# Side-chain swaps in an antibody Fv against aldehyde-activating protein

Target, aldehyde-activating protein from Rhodobacterales (possibly one domain): MITLTGACLCGAVTFTHAAPEKLVRCNCAACRRYGALWAHGPLDAIRIRADGPLIRYTRADLDGPEDGGLVFVSCATCGVTTHWEPATPQGDAPYMAVNGALGEPDVQAALPLRHFDGAESWTFTD

Starting Fv, each chain numbered sequentially: VH: QVQLQQSGPEDVKPGASVKISCKASGYDFTSDKYDINWVKQSPGKGLEWLAHIASSGNILYNPSLKSRATLTVDKSSSTVYLELRSLTSEDSSVYYCARENLKGKMFAMDYWGQGTTVTVSS VL: DIVMTQTPSSLPVSLGDQASISCRSSQSLFFENIGNRLEWYLQKPGQSPKLLIYKASNRFSGVPDRFSGSGSGTDFTLKISRVEAEDLGIYYCFQSLYLPETFGAGTKLELK

In silico complex, binder last:
């Protein structure tokens, strides 16, 4: 089992993902601006530790809940986006994602990288 | 002064369930600066990390528990509960709760409860 | 799971001796901007574990300066410059970088 651990630049916000399967580069408006490599997983497989304030952004720039009411979470001290989570977790296995670009380089290299067309087709392109 | 007061010893039979309490005092239990971990100590295996609960309510379990454990929180009484189900003799151990301090990026278990002895006997 | 190997398993000492305990992890515990996620705990007879050292080398509040932690990456050491009777017990190292988080098997510091 591969574990993906990462942190924002100042170290105040850290994560550990116990069971990452892949990294996803999404080209949608939000994801390309954050520059993230998402490692998705259930909430109960991901530990977040934070010492300091967080910026929480809900996609108020959309007409309706296209991204399902996700909250993008960033360190308020250094500005780095560490993860997103559902605004209201629902169901038995609610999902989130951590930004794998913040992880160890050798762990990043060991995970498959997939490209997702979130801007148009909503399908993987590779 | 920070204290984690745990419930008393439990003597149970195989297959039973047990629910251990851990009552926090001397700090702001609801603060996002402190989490709770559970640690098991068995004679011959030493210490084993079992589970973590964040102030947000997010919970992680060691896979060794095999889905037999449930953590719950009563914020009004500043108490965390660990329920263990389907007990076997291998669950006979001392169970500790411990506070994880997030301030200053310490991220370490700075205060521990007194431990709860669980004995599972046929 | 990350394996934490402590040596020795038992360390007989006389009071006043210098003591040294080793902990080696199967993977590096260093991560940029987090530091070394290695902790030392002492469990005295009949008591709960207590935090001694966090981030490999930082003494927790109230821990005497005769305790020092050192090392980085995979190899870590806890030293006691002059052992006192209150230092006897079992020392555990613990890694908090990877899930599941794991302890070493312990080192018993005991009188000869």
């Amino acid at each position: 089992m591969i574990t993906l651990t990462g942190a924002c630049l100042c170290g105040a916000v850290t994560f550990t993902h116990a069971a990452p399967e892949k990294l996803v580069r999404c080209n949608c408006a939000a994801c390309r601006r954050y520059g993230a490599l998402w490692a998705h997983g259930p909430l109960d497989a991901i530990r977040i530790r934070a010492d300091g304030p967080l910026i929480r952004y809900t996609r108020a720039d959309l007409d309706g809940p296209e991204d399902g009411g996700l909250v993008f979470v960033s360190c308020a001290t250094c500005g780095v986006t560490t993860h997103w989570e559902p605004a209201t977790p629902q169901g038995d296995a609610p999902y989130m994602a951590v930004n794998g670009a913040l992880g160890e380089p050798d762990v990043q290299a060991a995970l498959p990288l997939r490209h997702f067309d979130g801007a148009e087709s909503w399908t993987f392109t590779d | 002064q920070v204290q984690l007061q745990q419930s008393g010893p439990e003597d149970v039979k195989p297959g039973a369930s047990v629910k251990i309490s851990c009552k926090a005092s001397g700090y702001d239990f609801t603060s996002d600066k402190y989490d709770i971990n559970w640690v098991k100590q068995s004679p011959g295996k030493g210490l084993e990390w079992l589970a973590h609960i964040a102030s947000s309510g997010n919970i992680l379990y060691n896979p060794s528990l095999k889905s037999r454990a449930t953590l719950t929180v009563d914020k009004s009484s500043s108490t965390v509960y660990l329920e263990l189900r389907s007990l076997t003799s291998e669950d006979s151990s001392v169970y500790y709760c411990a506070r994880e301090n997030l301030k200053g990026k310490m991220f370490a278990m700075d205060y521990w409860g007194q431990g709860t002895t669980v004995t599972v006997s046929s | 799971d990350i394996v934490m190997t402590q040596t020795p398993s038992s360390l007989p000492v006389s009071l006043g001796d210098q003591a040294s305990i080793s902990c080696r992890s199967s993977q590096s515990l260093f991560f940029e901007n987090i530091g070394n996620r290695l902790e030392w705990y002492l469990q005295k007879p009949g008591q709960s574990p207590k935090l001694l050292i966090y981030k490999a080398s930082n003494r927790f509040s109230g821990v005497p300066d005769r305790f020092s932690g050192s090392g980085s990456g995979t190899d870590f050491t806890l030293k006691i410059s002059r052992v006192e009777a209150e230092d006897l017990g079992i020392y555990y190292c613990f890694q908090s970088l990877y899930l599941p988080e794991t302890f070493g098997a312990g080192t018993k510091l005991e009188l000869k």

All structures and binding effects described here are computed, not measured.

## Round 1: light I34->V

Light I34, in CDR-L1, rests against target T14, and valine shortens it by one carbon. The I34->V variant is predicted to form a tighter complex than the starting design and becomes the running best.

Light V34 meets target G11, while light F31 gains target T14 and loses E104. The smaller side chain may let the loop settle more comfortably.

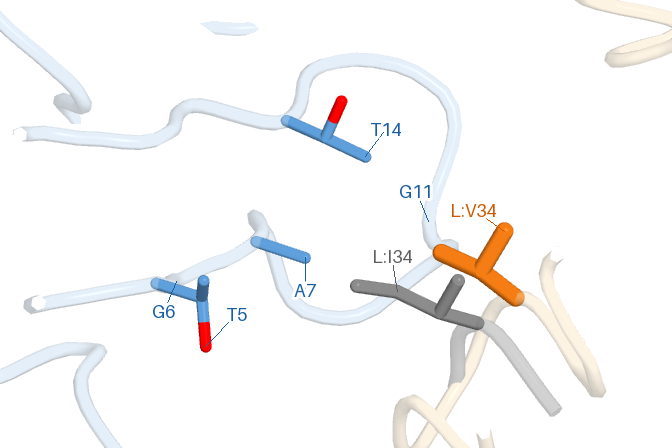
Light I34->V with target T5, G6, A7, G11 and T14 (old side chain gray, new orange, target blue). Throughout, dashed lines are the polar contacts of just the one model drawn; the text counts only contacts that most of the models share.

## Round 2: light N33->T

Light N33, also in CDR-L1, hydrogen-bonds to the backbone of target loop residues C8 and L9. Predicted affinity following N33->T turns out lower, so asparagine stays.

Threonine only grazes target A7 through G11. Heavy L102 also loses target R49, and light F31 loses target T14. The shorter, branched side chain probably cannot reach the backbone as the amide does.

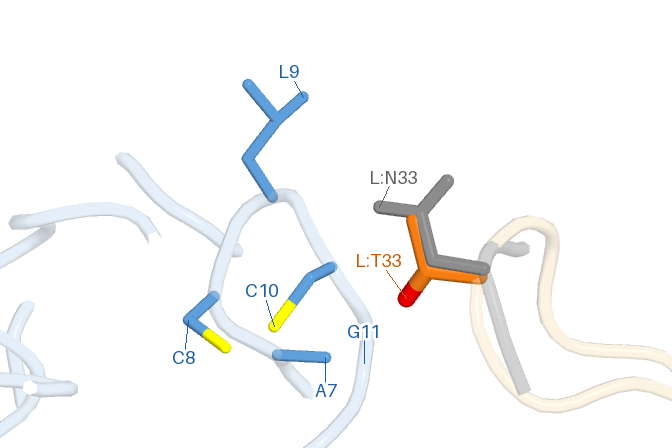
Light N33->T beside target A7 through G11.

## Round 3: heavy L60->F; light N33->K, L99->I, E101->Y

Heavy L60 (CDR-H2) lies against target D44, I46 and R47, and light N33 bonds to the target C8 and L9 backbone. In CDR-L3, light L99 touches target T16 and A18, while light E101 forms salt bridges with target R47 and R49. Taken together, the swaps are expected to leave the target far less tightly bound than by the running best, and are dropped.

The variant cannot be placed reliably, so its contacts are unknown. Removing a carboxylate from two arginines is plausibly costly, but no swap is isolated.

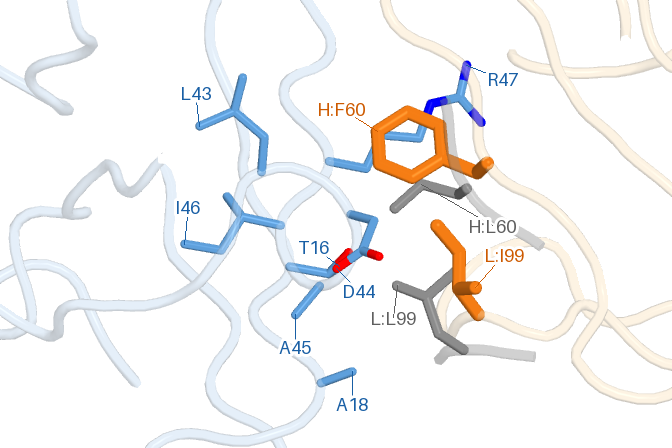
Heavy L60->F and light L99->I with target T16, A18 and L43 through R47.

## Round 4: heavy L60->I, L102->M, F107->L; light L97->N

Heavy L60 contacts target D44, I46 and R47. In CDR-H3, heavy L102 and F107 flank target R49, the phenylalanine also reaching D51. Light L97 (CDR-L3) touches target T5 and hydrogen-bonds through its backbone to T16. With these swaps in place, the modelled target is engaged far worse than by the running best, which stands.

Heavy I60 loses target I46, heavy L107 loses target D51, and heavy M102 keeps target R49. Light N97 hardly reaches its former partners, and heavy K105 no longer rests on target G11 and A12. Thinner packing may explain the loss, though individual contributions cannot be separated.

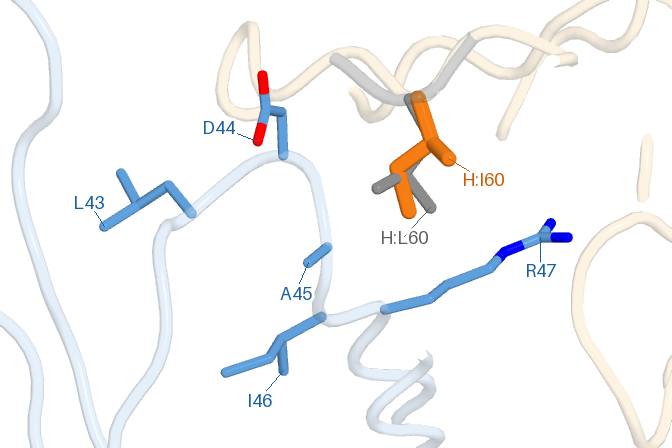
Heavy L60->I with target L43 through R47.

## Round 5: heavy K103->E

Heavy K103, in CDR-H3, only brushes target D51. As a result of K103->E, computed affinity increases, and the swap is carried forward.

Glutamate makes equally little contact with target D51, so the contacts do not explain why this charge reversal helps.

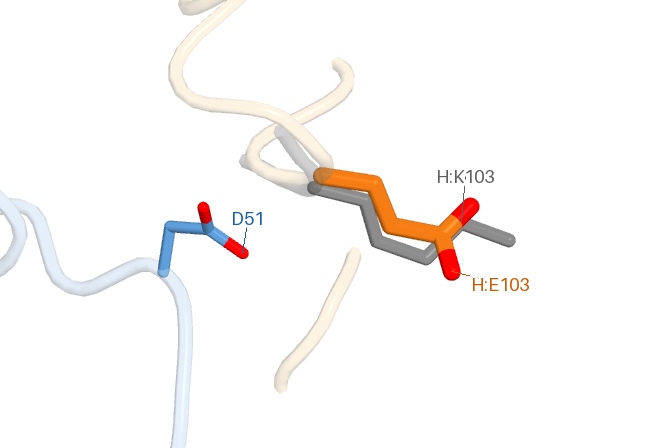
Heavy K103->E near target D51.

## Round 6: light E32->S

Light E32, in CDR-L1, puts its negative charge near that of target E104. Our model estimates that E32->S leaves binding about unchanged, and glutamate is retained.

Serine removes the like-charge pairing and scarcely touches target E104. Any repulsion there is probably weak, perhaps screened by solvent.

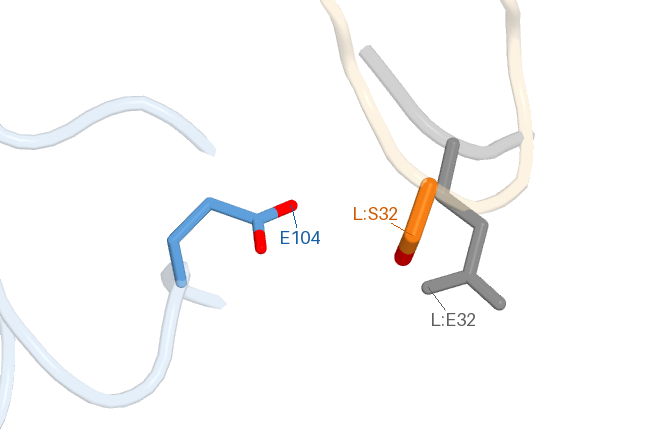
Light E32->S near target E104.

## Round 7: heavy H52->K, L60->V; light N33->Y, L97->Q

Heavy H52 (CDR-H2) lies against target R47 and hydrogen-bonds to it, while heavy L60 covers target D44, I46 and R47. Light N33 bonds to the target L9 backbone, and light L97 engages target T5 and T16. The resulting complex is predicted to be far weaker than that of the running best, so none is kept.

No dependable binding geometry emerges. Lysine might repel target R47, or tyrosine might crowd the loop around target L9, but the cause remains unresolved.

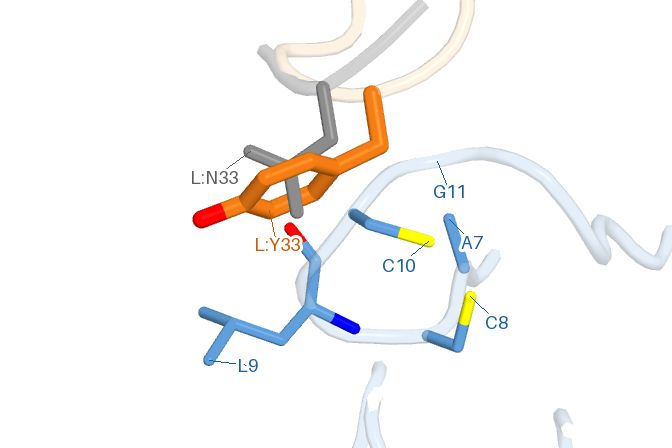
Light N33->Y, overlaid on the earlier design's pose, with target A7 through G11.

## Round 8: heavy F107->Y

Heavy F107 sits against target R49 and D51, and tyrosine adds only a hydroxyl. Modelled affinity following F107->Y turns out far lower, so phenylalanine stays.

Tyrosine touches the same residues, leaving the drop unexplained by contacts. One possibility is that the hydroxyl is buried without a hydrogen-bond partner.

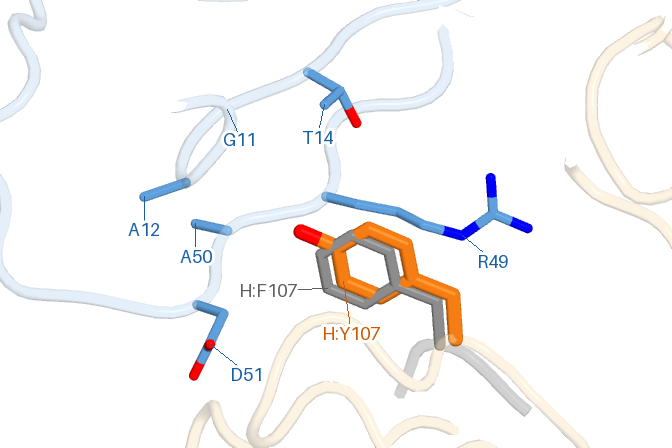
Heavy F107->Y with target G11, A12, T14 and R49 through D51.

## Round 9: light L97->K

Light L97 leans on target T5, with a backbone hydrogen bond to target T16. Taken alone, the L97->K variant may well bind more tightly than the running best, according to the prediction, and replaces it.

Lysine keeps both contacts and adds a salt bridge to target E104. Its long aliphatic stem apparently stands in for leucine, and the charge may add something in this background.

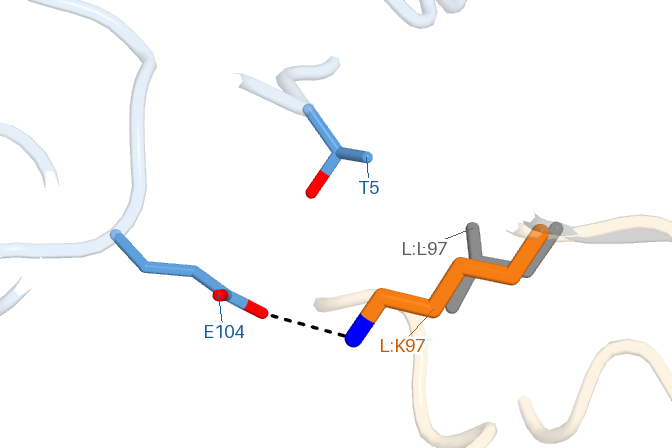
Light L97->K with target T5 and E104.

## Round 10: heavy K105->R, M106->L; light F31->L, Y98->F

Heavy K105 (CDR-H3) lies along target G11, A12 and D51, hydrogen-bonding to the C10 backbone and, through its own backbone, to D51. Heavy M106 has no persistent target contact. Light F31 covers target T5, G6 and T14, and light Y98 touches target T3. With these swaps in place, the target is predicted to be engaged better than by the running best, and all are adopted.

Arginine preserves lysine's contacts, adding packing against target C10 and a salt bridge to D51. Contacts at the other swapped positions are unchanged. Elsewhere, heavy N58 gains a bond to the target L43 backbone, heavy L102 meets target R49, and light V34 meets target T14, while light N33 loses its bond to target C8. The new salt bridge is a plausible contributor, but the gain belongs to the set.

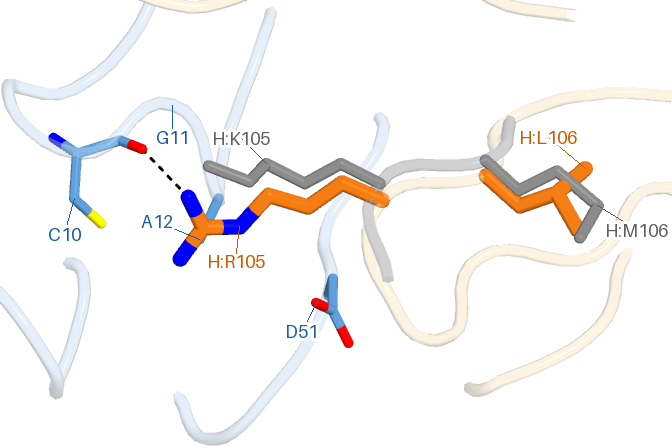
Heavy K105->R and M106->L with target C10, G11, A12 and D51.

## Round 11: heavy N58->T

Heavy N58, in CDR-H2, touches target L43 and hydrogen-bonds to its backbone. After N58->T, predicted affinity roughly holds, and the running best is unchanged.

Threonine is almost out of reach of target L43, suggesting that this hydrogen bond contributes little.

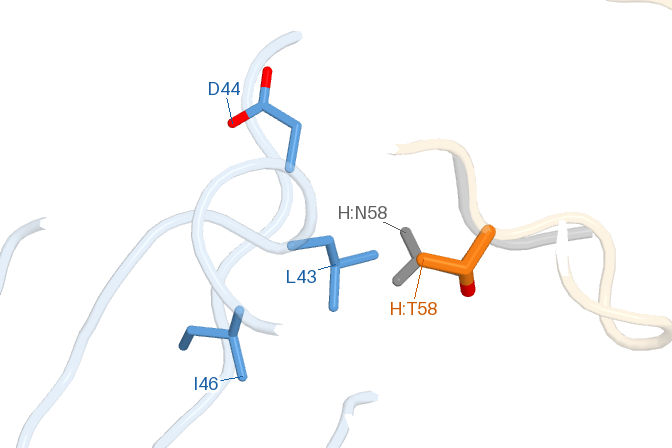
Heavy N58->T with target L43, D44 and I46.

## Round 12: heavy R105->Y

Heavy R105 spans target C10 through A12 and forms a salt bridge with target D51. Our model estimates that R105->Y diminishes binding, so arginine remains.

Tyrosine retains only the packing against target G11 and A12 and the backbone bond to D51. Losing the salt bridge and the bond to target C10 suggests that this site prefers a long, cationic hydrogen-bond donor.

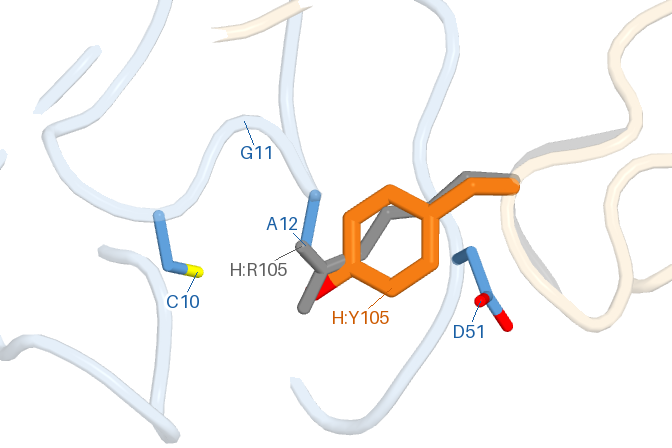
Heavy R105->Y with target C10, G11, A12 and D51.

## Round 13: heavy N37->R

Heavy N37, in CDR-H1, makes marginal contact with target R47. The N37->R variant is computed to form a far weaker complex than the running best and is discarded.

The new arginine lies close to target R47 and R49, making charge repulsion a likely cause.

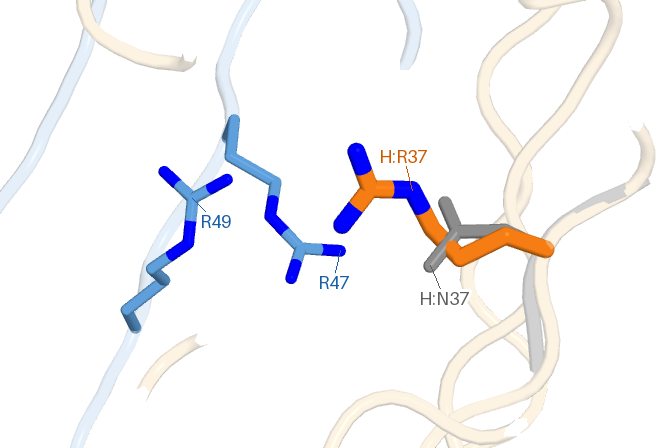
Heavy N37->R with target R47 and R49.

## Round 14: light K97->L

Light K97 touches target T5, bonds through its backbone to T16 and pairs with E104. Predicted affinity following the reversion K97->L turns out about unchanged, and lysine is kept.

Leucine maintains the target T5 and T16 contacts without the salt bridge, and light V34 gains target G11. Lysine's advantage in round 9 therefore seems to depend on the surrounding sequence.

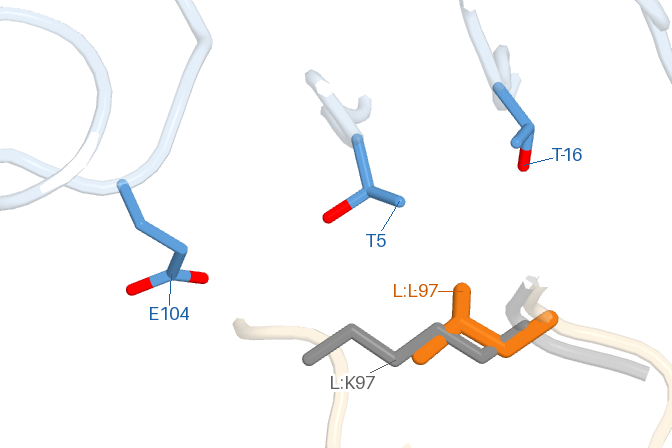
Light K97->L with target T5, T16 and E104.

## The final design and what the target wants

The overall best is the round 10 design, predicted to bind far better than the start, with a confidently modelled interface. It carries heavy K103->E, K105->R and M106->L, and light F31->L, I34->V, L97->K and Y98->F.

Final sequence: VH: QVQLQQSGPEDVKPGASVKISCKASGYDFTSDKYDINWVKQSPGKGLEWLAHIASSGNILYNPSLKSRATLTVDKSSSTVYLELRSLTSEDSSVYYCARENLEGRLFAMDYWGQGTTVTVSS VL: DIVMTQTPSSLPVSLGDQASISCRSSQSLFLENVGNRLEWYLQKPGQSPKLLIYKASNRFSGVPDRFSGSGSGTDFTLKISRVEAEDLGIYYCFQSKFLPETFGAGTKLELK

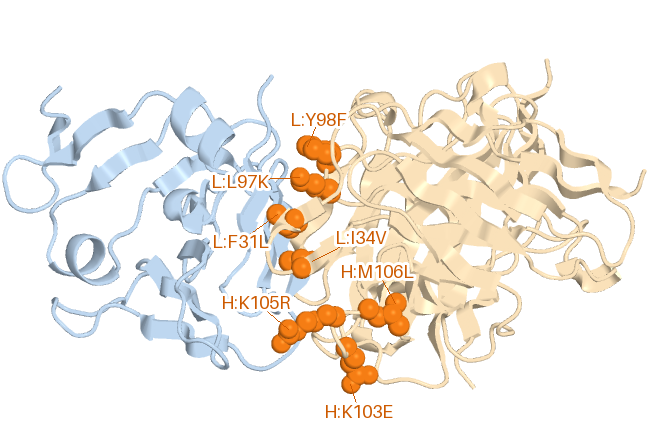
The final complex, with the target pale blue, the binder pale orange and side chains differing from the start as orange spheres.

The predictions favor acidic partners for target strand residues R47 and R49. Heavy E100 and light E101 pair with both, and heavy D35 with target R47, while heavy H52, L60, L102 and F107 supply packing. Along target C8 through A12, they favor side chains that hydrogen-bond to the backbone: asparagine at light 33 and arginine at heavy 105, which also reaches target D51.

Valine is preferred to isoleucine at light 34, and glutamate to lysine at heavy 103. Light 97 suits an aliphatic stretch against target T5, from either leucine or lysine. Light 32 and heavy 58 tolerate the small polar replacements tried. The predictions argue against added positive charge beside the target's arginine pair, threonine at light 33, and tyrosine at heavy 105 or 107.